# Side-chain swaps in a minibinder for an ECF sigma factor

The target is an RNA polymerase sigma-70 factor of the ECF subfamily from Lishizhenia, possibly a single domain of it.

Target sequence: MLLLDDKEILRLHRKGGAFSQKAFNALVSQYAQQLYWQIRRQTKNHEDTNDVLQNTLLKVYKALDKFEGKSALSTWMYSIARNETYTFLEKRNKQVKQEYDDASLELINRSGDLGGLTPTQIENLLFEALDTLPEKQAQVFQLKYFEHLSFNEISKQLGTSVGGLKASYHHAVKKIEENLKNALNLL

Starting minibinder: MSKLLELLQDNMFAQYLASMLKFQIKSGIISKEAAIKEMEEFFEKIEGSDEDLELYKEFLEKA

The two are predicted to dock like this:
């Protein structure tokens, strides 16, 4: 799969028409997944994450002409995603506290042994456990577990040795499993 | 516990994939047929249930 670098994406966008559509397709295919997991770490459920992500991607597309190139495109998109997430969470916090009961959960619920908890409850426990990790361990876990990067790919992205990444990931998994086990035992 | 994490991983990615494919259909990036094929390929890879796959295909058909 051929990736477009930031300059190519910007060049195609400025050409307009079909070229601008190609630039948007590249943005979505290359960056949407990592934005999704950044957002989901804060919103902690799929439905809210999906809403924020779609709004973020549309805002990025509309504002792409105004991107000044002072940072990597991903950094700029992360800042937009962060702002959209904070705005969403502020609005959600002013509303009545709600339980996750969206029909989309029924679409994704593969009935397996979930230890007597709903998928939403276990997903919430996973993200709560992730929040207990040192930032670097949480980052490595997110890249490996959620974004499916190989340790070699993560090493290139972060500049950390593969051995160090494997150790960080192992510690994160173990801590998360301990937290999930403890939560299940309290039931 | 590792099996639980794998199951959660597959479930959460299926959610992401379905929603992003629907967004791509609505944005004109891909056809419904291409999106459904991609979902089918993912479910084959994870050996997911036919019942769950049909629910995701229905979700994409309504894009």
């Amino acid at each position: 799969m051929l990736l477009l670098d930031d300059k190519e994406i910007l060049r195609l966008h400025r050409k307009g028409g079909a070229f601008s559509q190609k630039a948007f397709n590249a943005l979505v295919s290359q960056y949407a997944q990592q934005l999704y997991w950044q957002i989901r770490r804060q919103t902690k459920n799929h439905e809210d994450t999906n809403d924020v992500l779609q709004n973020t991607l549309l805002k990025v597309y509309k504002a792409l002409d105004k991107f000044e190139g002072k940072s990597a495109l991903s950094t700029w998109m992360y800042s937009i995603a962060r702002n959209e997430t904070y705005t969403f969470l502020e609005k959600r916090n002013k509303q009545v506290k709600q339980e996750y009961d969206d029909a989309s959960l029924e679409l994704i619920n593969r009935s397996g042994d979930l230890g007597g908890l709903t998928p939403t409850q276990i997903e919430n426990l996973l993200f709560e456990a992730l929040d207990t990790l040192p930032e670097k361990q949480a980052q490595v876990f997110q890249l490996k577990y959620f974004e499916h990067l190989s340790f070699n790919e993560i090493s290139k992205q972060l500049g950390t040795s593969v051995g160090g990444l494997k150790a960080s990931y192992h510690h994160a998994v173990k801590k998360i499993e301990e937290n999930l086990k403890n939560a299940l035992n309290l039931l | 516990m590792s099996k639980l994490l794998e199951l959660l991983q597959d479930n959460m990615f299926a959610q992401y994939l379905a929603s992003m494919l629907k967004f791509q259909i609505k944005s004109g990036i891909i056809s419904k047929e291409a999106a459904i094929k991609e979902m089918e390929e993912f479910f084959e890879k994870i050996e997911g249930s036919d019942e769950d796959l049909e629910l995701y295909k229905e979700f994409l058909e309504k894009a």

All structures and binding outcomes here come from computation, not measurement.

## Step 1. Ser19 and Asp52

The starting design is our reference, the best design so far, on which each step builds. Lysine goes in place of binder Ser19, which hydrogen-bonds to target His46 and touches Asn50. Phenylalanine replaces Asp52, which grazes target Arg110.

Predicted binding is much weaker, and the model cannot place the binder reliably. Lysine may be too long for serine's hydrogen bond, but either swap could be responsible.

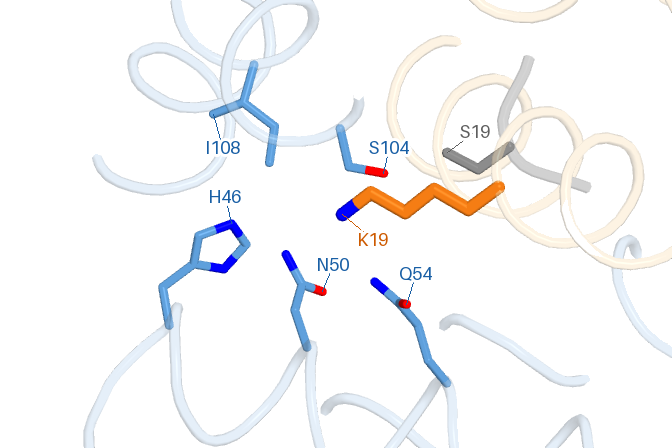
Lysine in place of Ser19 near target His46 and Asn50, with the old side chain gray, the new one orange and target residues blue. Throughout, dashed lines are the polar contacts of just the one model drawn; the text goes by what most predictions agree on, which may be fewer bonds.

## Step 2. Leu8

Proline goes in place of Leu8, which sits in the binder's first helix against target Ile122.

The predicted effect is strongly negative, and the binding geometry becomes uncertain. Proline cannot donate a backbone hydrogen bond, so it probably distorts the helix that carries most of the interface.

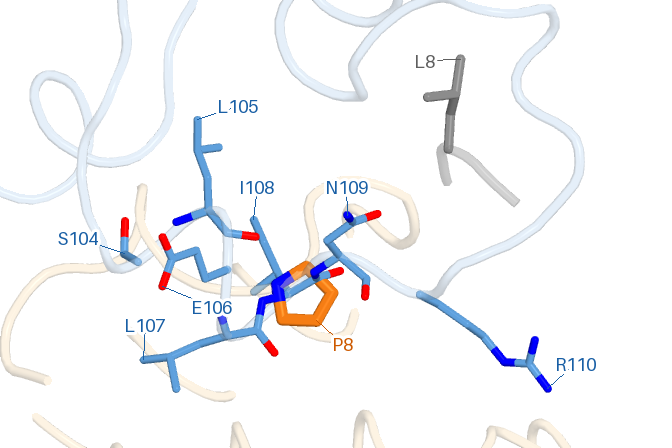
Proline in place of Leu8, laid onto the earlier pose, with target Ser104 through Arg110.

## Step 3. Leu8 and Met20

Methionine replaces Leu8, the neighbor of target Ile122, and glycine replaces Met20, which lies against target Ala32 and Leu53.

By the model, this variant is far less likely to bind, and no dependable pose emerges. Glycine removes a hydrophobic side chain and tends to loosen helices, making it the likelier cause, though the swaps are not separated.

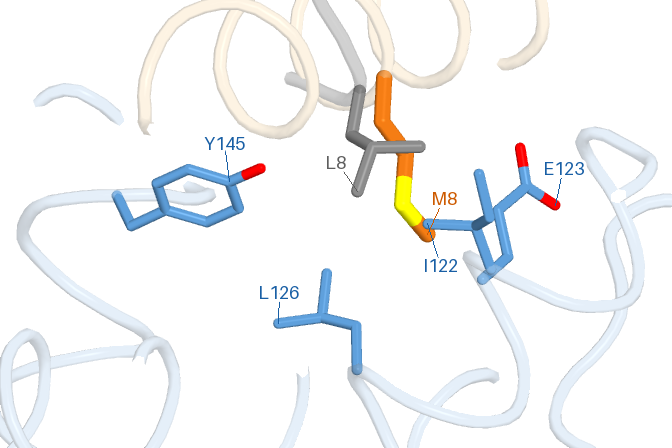
Methionine in place of Leu8, laid onto the earlier pose, with target Ile122, Glu123, Leu126 and Tyr145.

## Step 4. Leu55

Phenylalanine goes in place of Leu55, a residue of the binder's third helix with no consistent target contact.

Predicted affinity falls sharply, and the binder's placement is unreliable. The contacts do not explain this; perhaps the ring disturbs the binder's own packing.

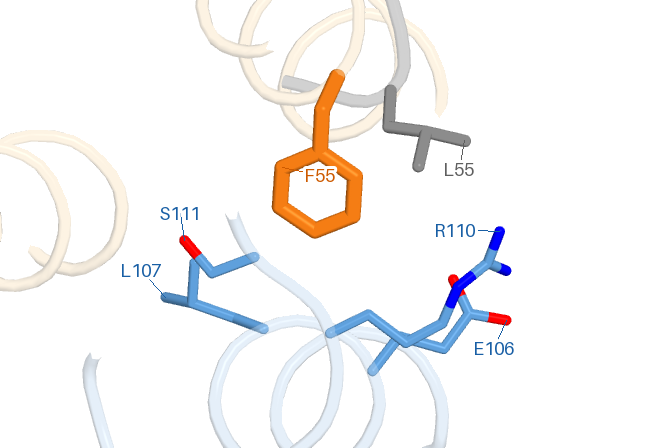
Phenylalanine in place of Leu55, with target Glu106, Leu107, Arg110 and Ser111.

## Step 5. Phe13

Glutamine goes in place of Phe13, whose ring, on the first helix, only brushes target Gln33 and His148.

The swap is predicted to be highly beneficial, and this design becomes the reference. Gln13 hydrogen-bonds to target Gln33. Elsewhere, binder Leu7 reaches target Leu114, while Phe23 loses target Leu57. An amide probably suits these polar neighbors better than a poorly buried ring does.

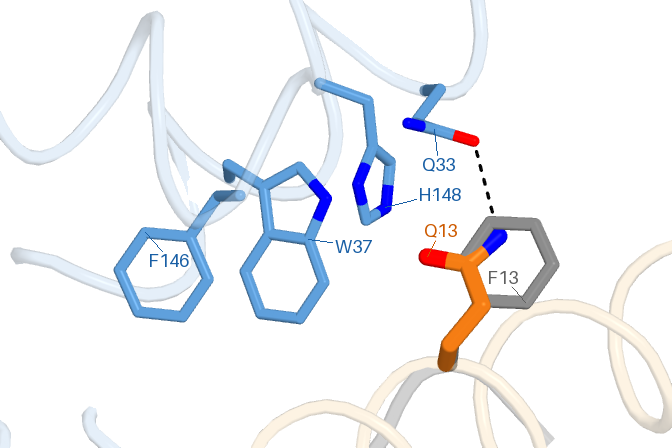
Glutamine in place of Phe13, with target Gln33, Trp37, Phe146 and His148.

## Step 6. Gln15 and Gln24

Arginine replaces Gln15, which hydrogen-bonds to target Arg40 and touches His46. Farther along the same helix, lysine replaces Gln24, which rests on target Val28.

Predicted binding is stronger, and both swaps enter the reference. Arg15 forms a salt bridge with target Glu123 and touches His46 and Leu105, although it lies near the like charge of Arg40. Lys24 keeps Val28 and adds hydrogen bonds to target Asn25 and Ser29. Either set of new polar contacts could account for the gain.

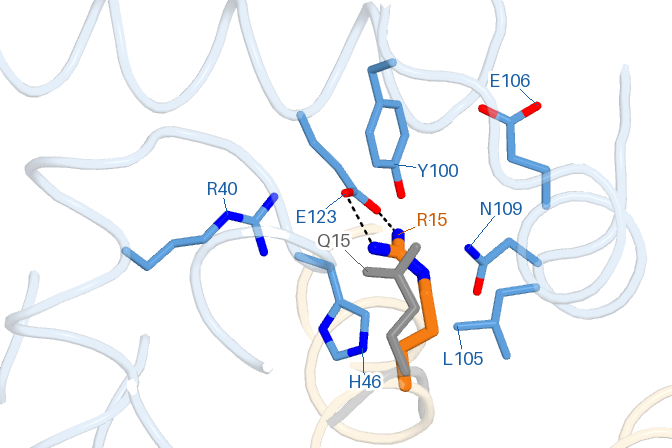
Arginine in place of Gln15, with target residues including Arg40, His46, Leu105 and Glu123.

## Step 7. Arg15, Ile29 and Ala34

Glutamine returns in place of Arg15, the partner of target Glu123. Leucine replaces Ile29, a loop residue against target Gln21, Phe24 and Asn25. Aspartate replaces Ala34, in the second helix and without a lasting target contact.

Together the swaps are predicted to be neutral, so the reference stays. Gln15 keeps only His46, Leu29 meets the same partners as isoleucine, and Asp34 finds none. The salt bridge seems dispensable, hinting that Lys24 mattered in step 6, although effects could be cancelling here.

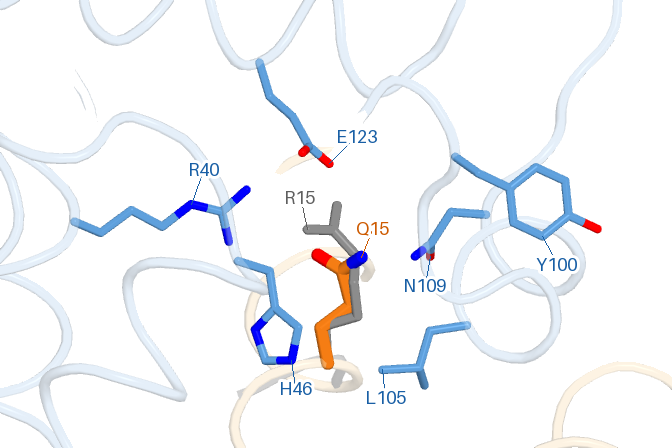
Glutamine in place of Arg15, with target residues including Arg40, His46 and Glu123.

## Step 8. Arg15, Tyr16 and Tyr56

Histidine replaces Arg15, removing the side chain paired with target Glu123. Lysine replaces Tyr16, which lies against target Ala32, Gln33 and Tyr36 and hydrogen-bonds to the Gln33 backbone. Valine replaces Tyr56, which touches target Ile108 and hydrogen-bonds to Asn109.

The predicted effect is heavily negative. His15 hydrogen-bonds to target Glu106, and Val56 retains only Ile108. Lys16 pairs with Glu123 and touches Tyr36 and Trp37, but leaves Ala32 and Gln33. Binder Gln13 also loses its bond to Gln33. Giving up the tyrosine's fit against this target helix is a plausible cause, though not an isolated one.

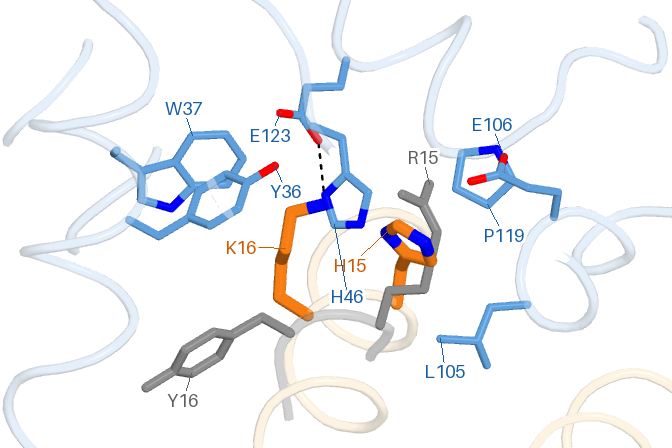
Histidine in place of Arg15 and lysine in place of Tyr16, with target residues including Tyr36, Trp37, Glu106 and Glu123.

## Step 9. Lys26

Arginine goes in place of Lys26, a first-helix residue with no regular partner on the target.

Predicted affinity holds about level, and the swap is not kept. Arg26 also stays clear of the target, so little change is expected from exchanging one positive side chain for another. A salt bridge appears between binder Lys22 and target Asp102, without evident benefit.

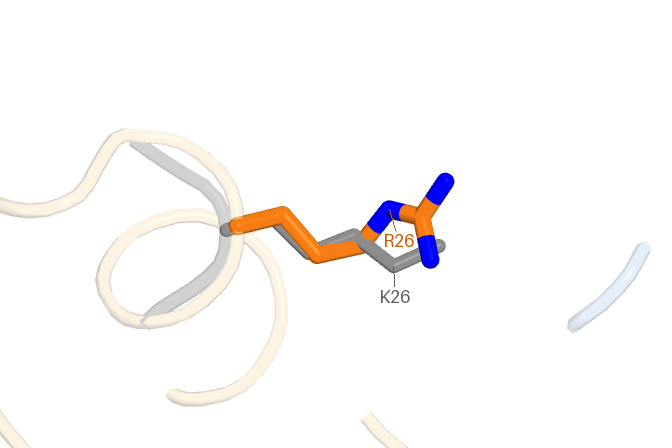
Arginine in place of Lys26, with no target residue close enough to be drawn.

## Step 10. Arg15

Tryptophan goes in place of Arg15, which contacts target His46, Leu105 and Glu123, close to Arg40.

The model rates this design less likely to bind. Trp15 keeps His46 and Leu105 but has no salt bridge. Since glutamine lacked that bridge too and was tolerated in step 7, the trouble may be a bulky, rigid ring in charged surroundings.

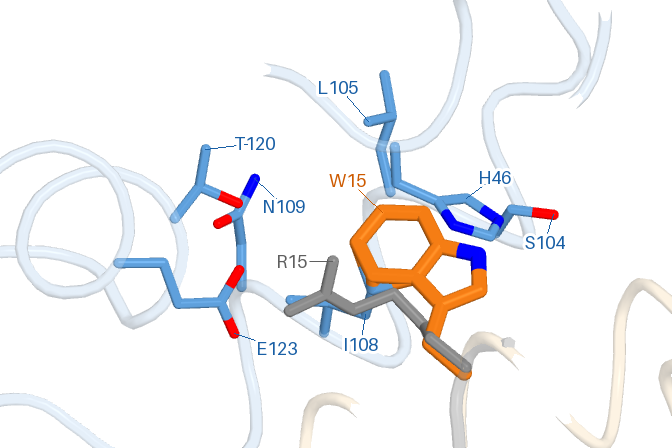
Tryptophan in place of Arg15, with target residues including His46, Leu105 and Glu123.

## Step 11. Asp52

Threonine goes in place of Asp52, in the third helix, which makes only glancing contact with target Ile108.

Predicted binding is essentially unchanged, and aspartate stays. Thr52 touches target Leu107, while binder Arg15 loses Leu105. This peripheral position apparently does not need its negative charge.

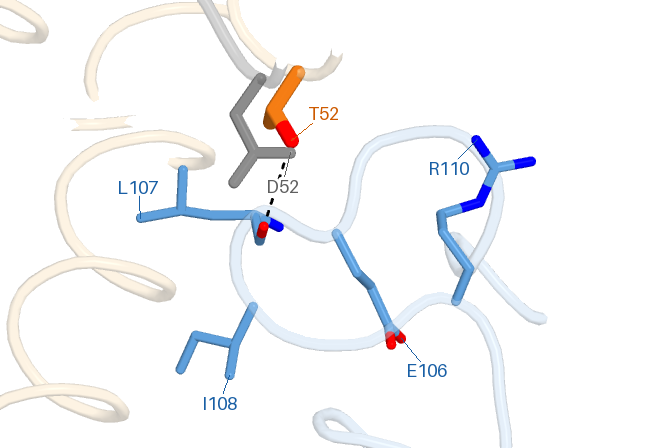
Threonine in place of Asp52, with target Glu106, Leu107, Ile108 and Arg110.

## Step 12. Leu5, Tyr16 and Tyr56

Arginine replaces Leu5, which touches target Glu177 and hydrogen-bonds through its backbone to Tyr145. Histidine replaces Tyr16, set against target Ala32, Gln33 and Tyr36. Phenylalanine replaces Tyr56, deleting the hydroxyl at a position that hydrogen-bonds to target Asn109.

The combination is predicted to be severely deleterious, and the model settles on no trustworthy arrangement. As in step 8, losing Tyr16 is a suspect, but both steps also alter Tyr56, and Arg5 may contribute here.

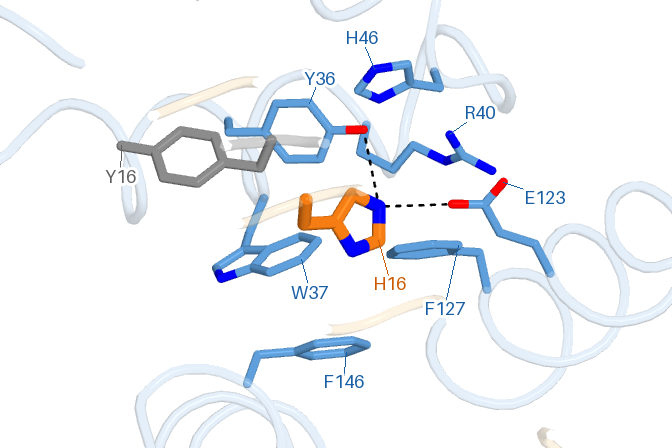
Histidine in place of Tyr16, with target residues including Tyr36, Trp37, Arg40 and Glu123.

## Step 13. Leu5, Asn11 and Ile29

Glutamine replaces Leu5, the neighbor of target Tyr145 and Glu177. Threonine replaces Asn11, which skims target Asn109 and Glu123. Leucine replaces Ile29, beside target Gln21, Phe24 and Asn25.

Predicted affinity falls steeply. Gln5 keeps the backbone bond to Tyr145 but loses Glu177, Thr11 touches target Pro119, and Leu29 preserves the loop's contacts. Leu29 was tolerated in step 7, so suspicion falls on the other swaps. Position 5 may need a hydrophobic side chain, consistent with step 12, or the branched threonine may strain the helix.

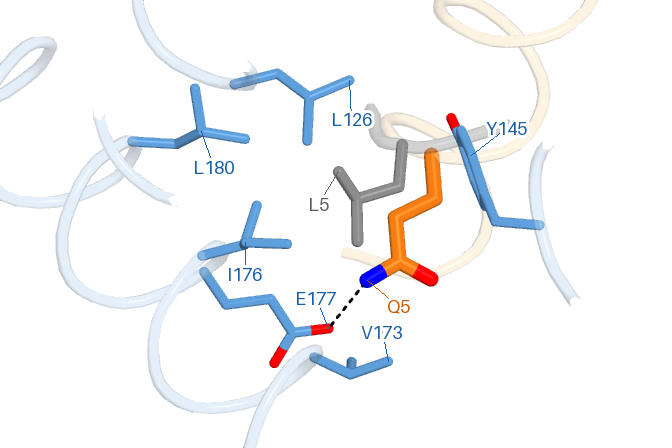
Glutamine in place of Leu5, with target residues including Leu126, Tyr145, Val173 and Glu177.

## Step 14. Ile29

Serine goes in place of Ile29, the loop residue covering target Gln21, Phe24 and Asn25.

The predicted effect is negative. Ser29 just reaches Asn25. Binder Met20 and Lys24 both lose target Val28, and Lys24 loses its hydrogen bond to Asn25. A sizable hydrophobic side chain, whether isoleucine or leucine, seems to hold this end of the interface together.

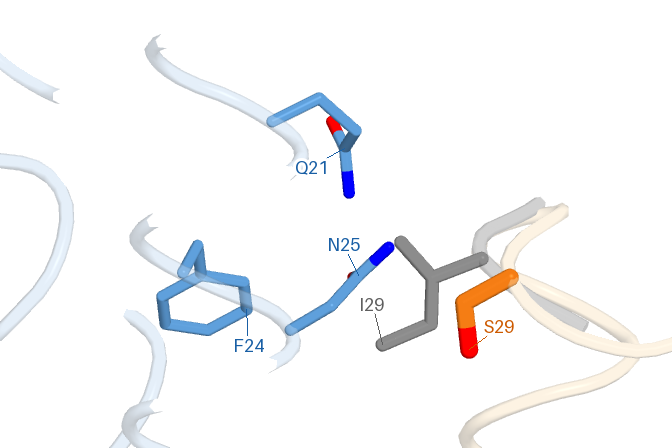
Serine in place of Ile29, with target Gln21, Phe24 and Asn25.

## Step 15. Asn11

Glutamine goes in place of Asn11, on the first helix and in faint contact with target Asn109 and Glu123.

The swap is predicted to be neutral and is not carried forward. Gln11 only grazes target Pro119, so lengthening the amide apparently gains no useful partner.

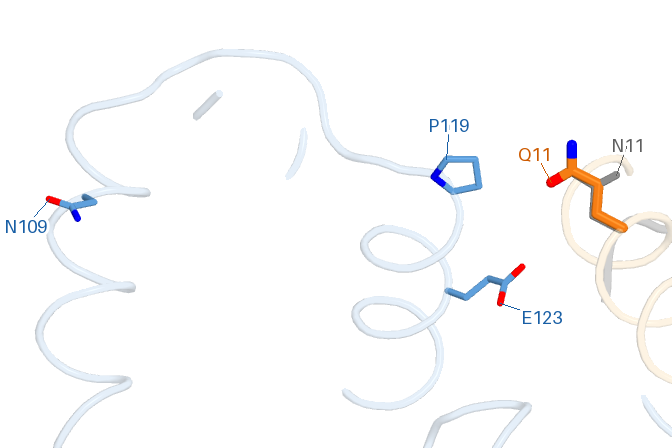
Glutamine in place of Asn11, with target Asn109, Pro119 and Glu123.

## Step 16. Asn11, Ile29 and Tyr56

Arginine replaces Asn11, at the fringe of target Asn109 and Glu123. Leucine replaces Ile29, against target Gln21, Phe24 and Asn25. Threonine replaces Tyr56, which contacts target Ile108 and Asn109.

By the model, this design is more likely to bind, and it becomes the reference. Arg11 forms a salt bridge with target Glu123, hydrogen-bonds to Thr120 and touches Leu107 and Pro119. Binder Arg15 now pairs with target Glu47, away from Arg40. Leu29 keeps its partners, while Thr56 and binder Phe59 meet target Leu105 and Ser104, respectively. Better charge pairing is an attractive explanation, but the swaps share the credit.

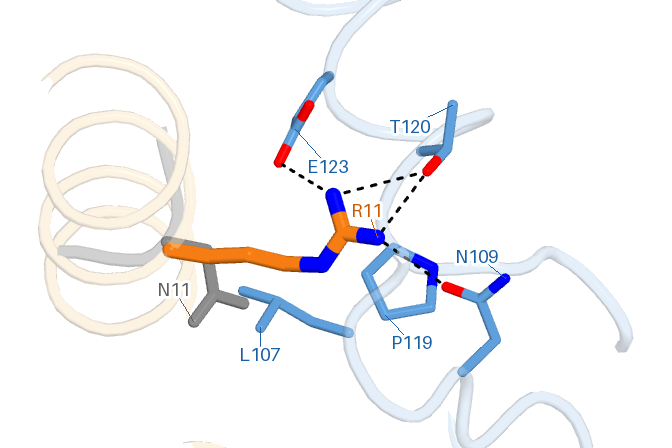
Arginine in place of Asn11, with target Leu107, Asn109, Pro119, Thr120 and Glu123.

## What the target wants

The design from step 16 is the best overall, with a confidently modelled interface and much stronger predicted binding than the start. Its new residues are Arg11, Gln13, Arg15, Lys24, Leu29 and Thr56.

Final minibinder: MSKLLELLQDRMQARYLASMLKFKIKSGLISKEAAIKEMEEFFEKIEGSDEDLELTKEFLEKA

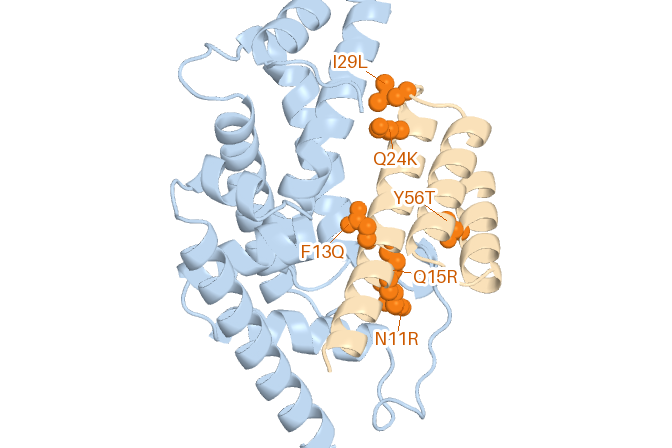
The final complex, with the target pale blue, the binder pale orange and side chains that differ from the start as orange spheres.

The predictions favor an intact first helix with hydrophobic anchors. Binder Met12 lies among target Trp37, Leu126, Phe127, Tyr145 and Phe146, and Phe23 meets Phe24, Leu57 and Leu58, though neither was varied. Leu5, Leu8, Tyr16 and Met20 appear worth preserving, mostly on evidence from combined swaps. Loop position 29 favors leucine or isoleucine beside target Phe24.

Around these anchors, the predictions favor polar side chains that reach a partner. Gln13, facing target Gln33 and His148, is the clearest case. With less certain individual credit, Arg11 pairs with target Glu123, Arg15 with Glu47, and Lys24 with Asn25 and Ser29. Binder Gln9 and Ser19 add hydrogen bonds to target Tyr145 and His46. The third helix lines the target loop from Ser104 to Ile108 and accepts threonine at 52 or 56.

The predictions argue against proline at 8, serine at 29, and phenylalanine at 13 or 55 or tryptophan at 15. More tentatively, they disfavor glycine at 20, lysine at 19, polar residues at 5 and replacing Tyr16.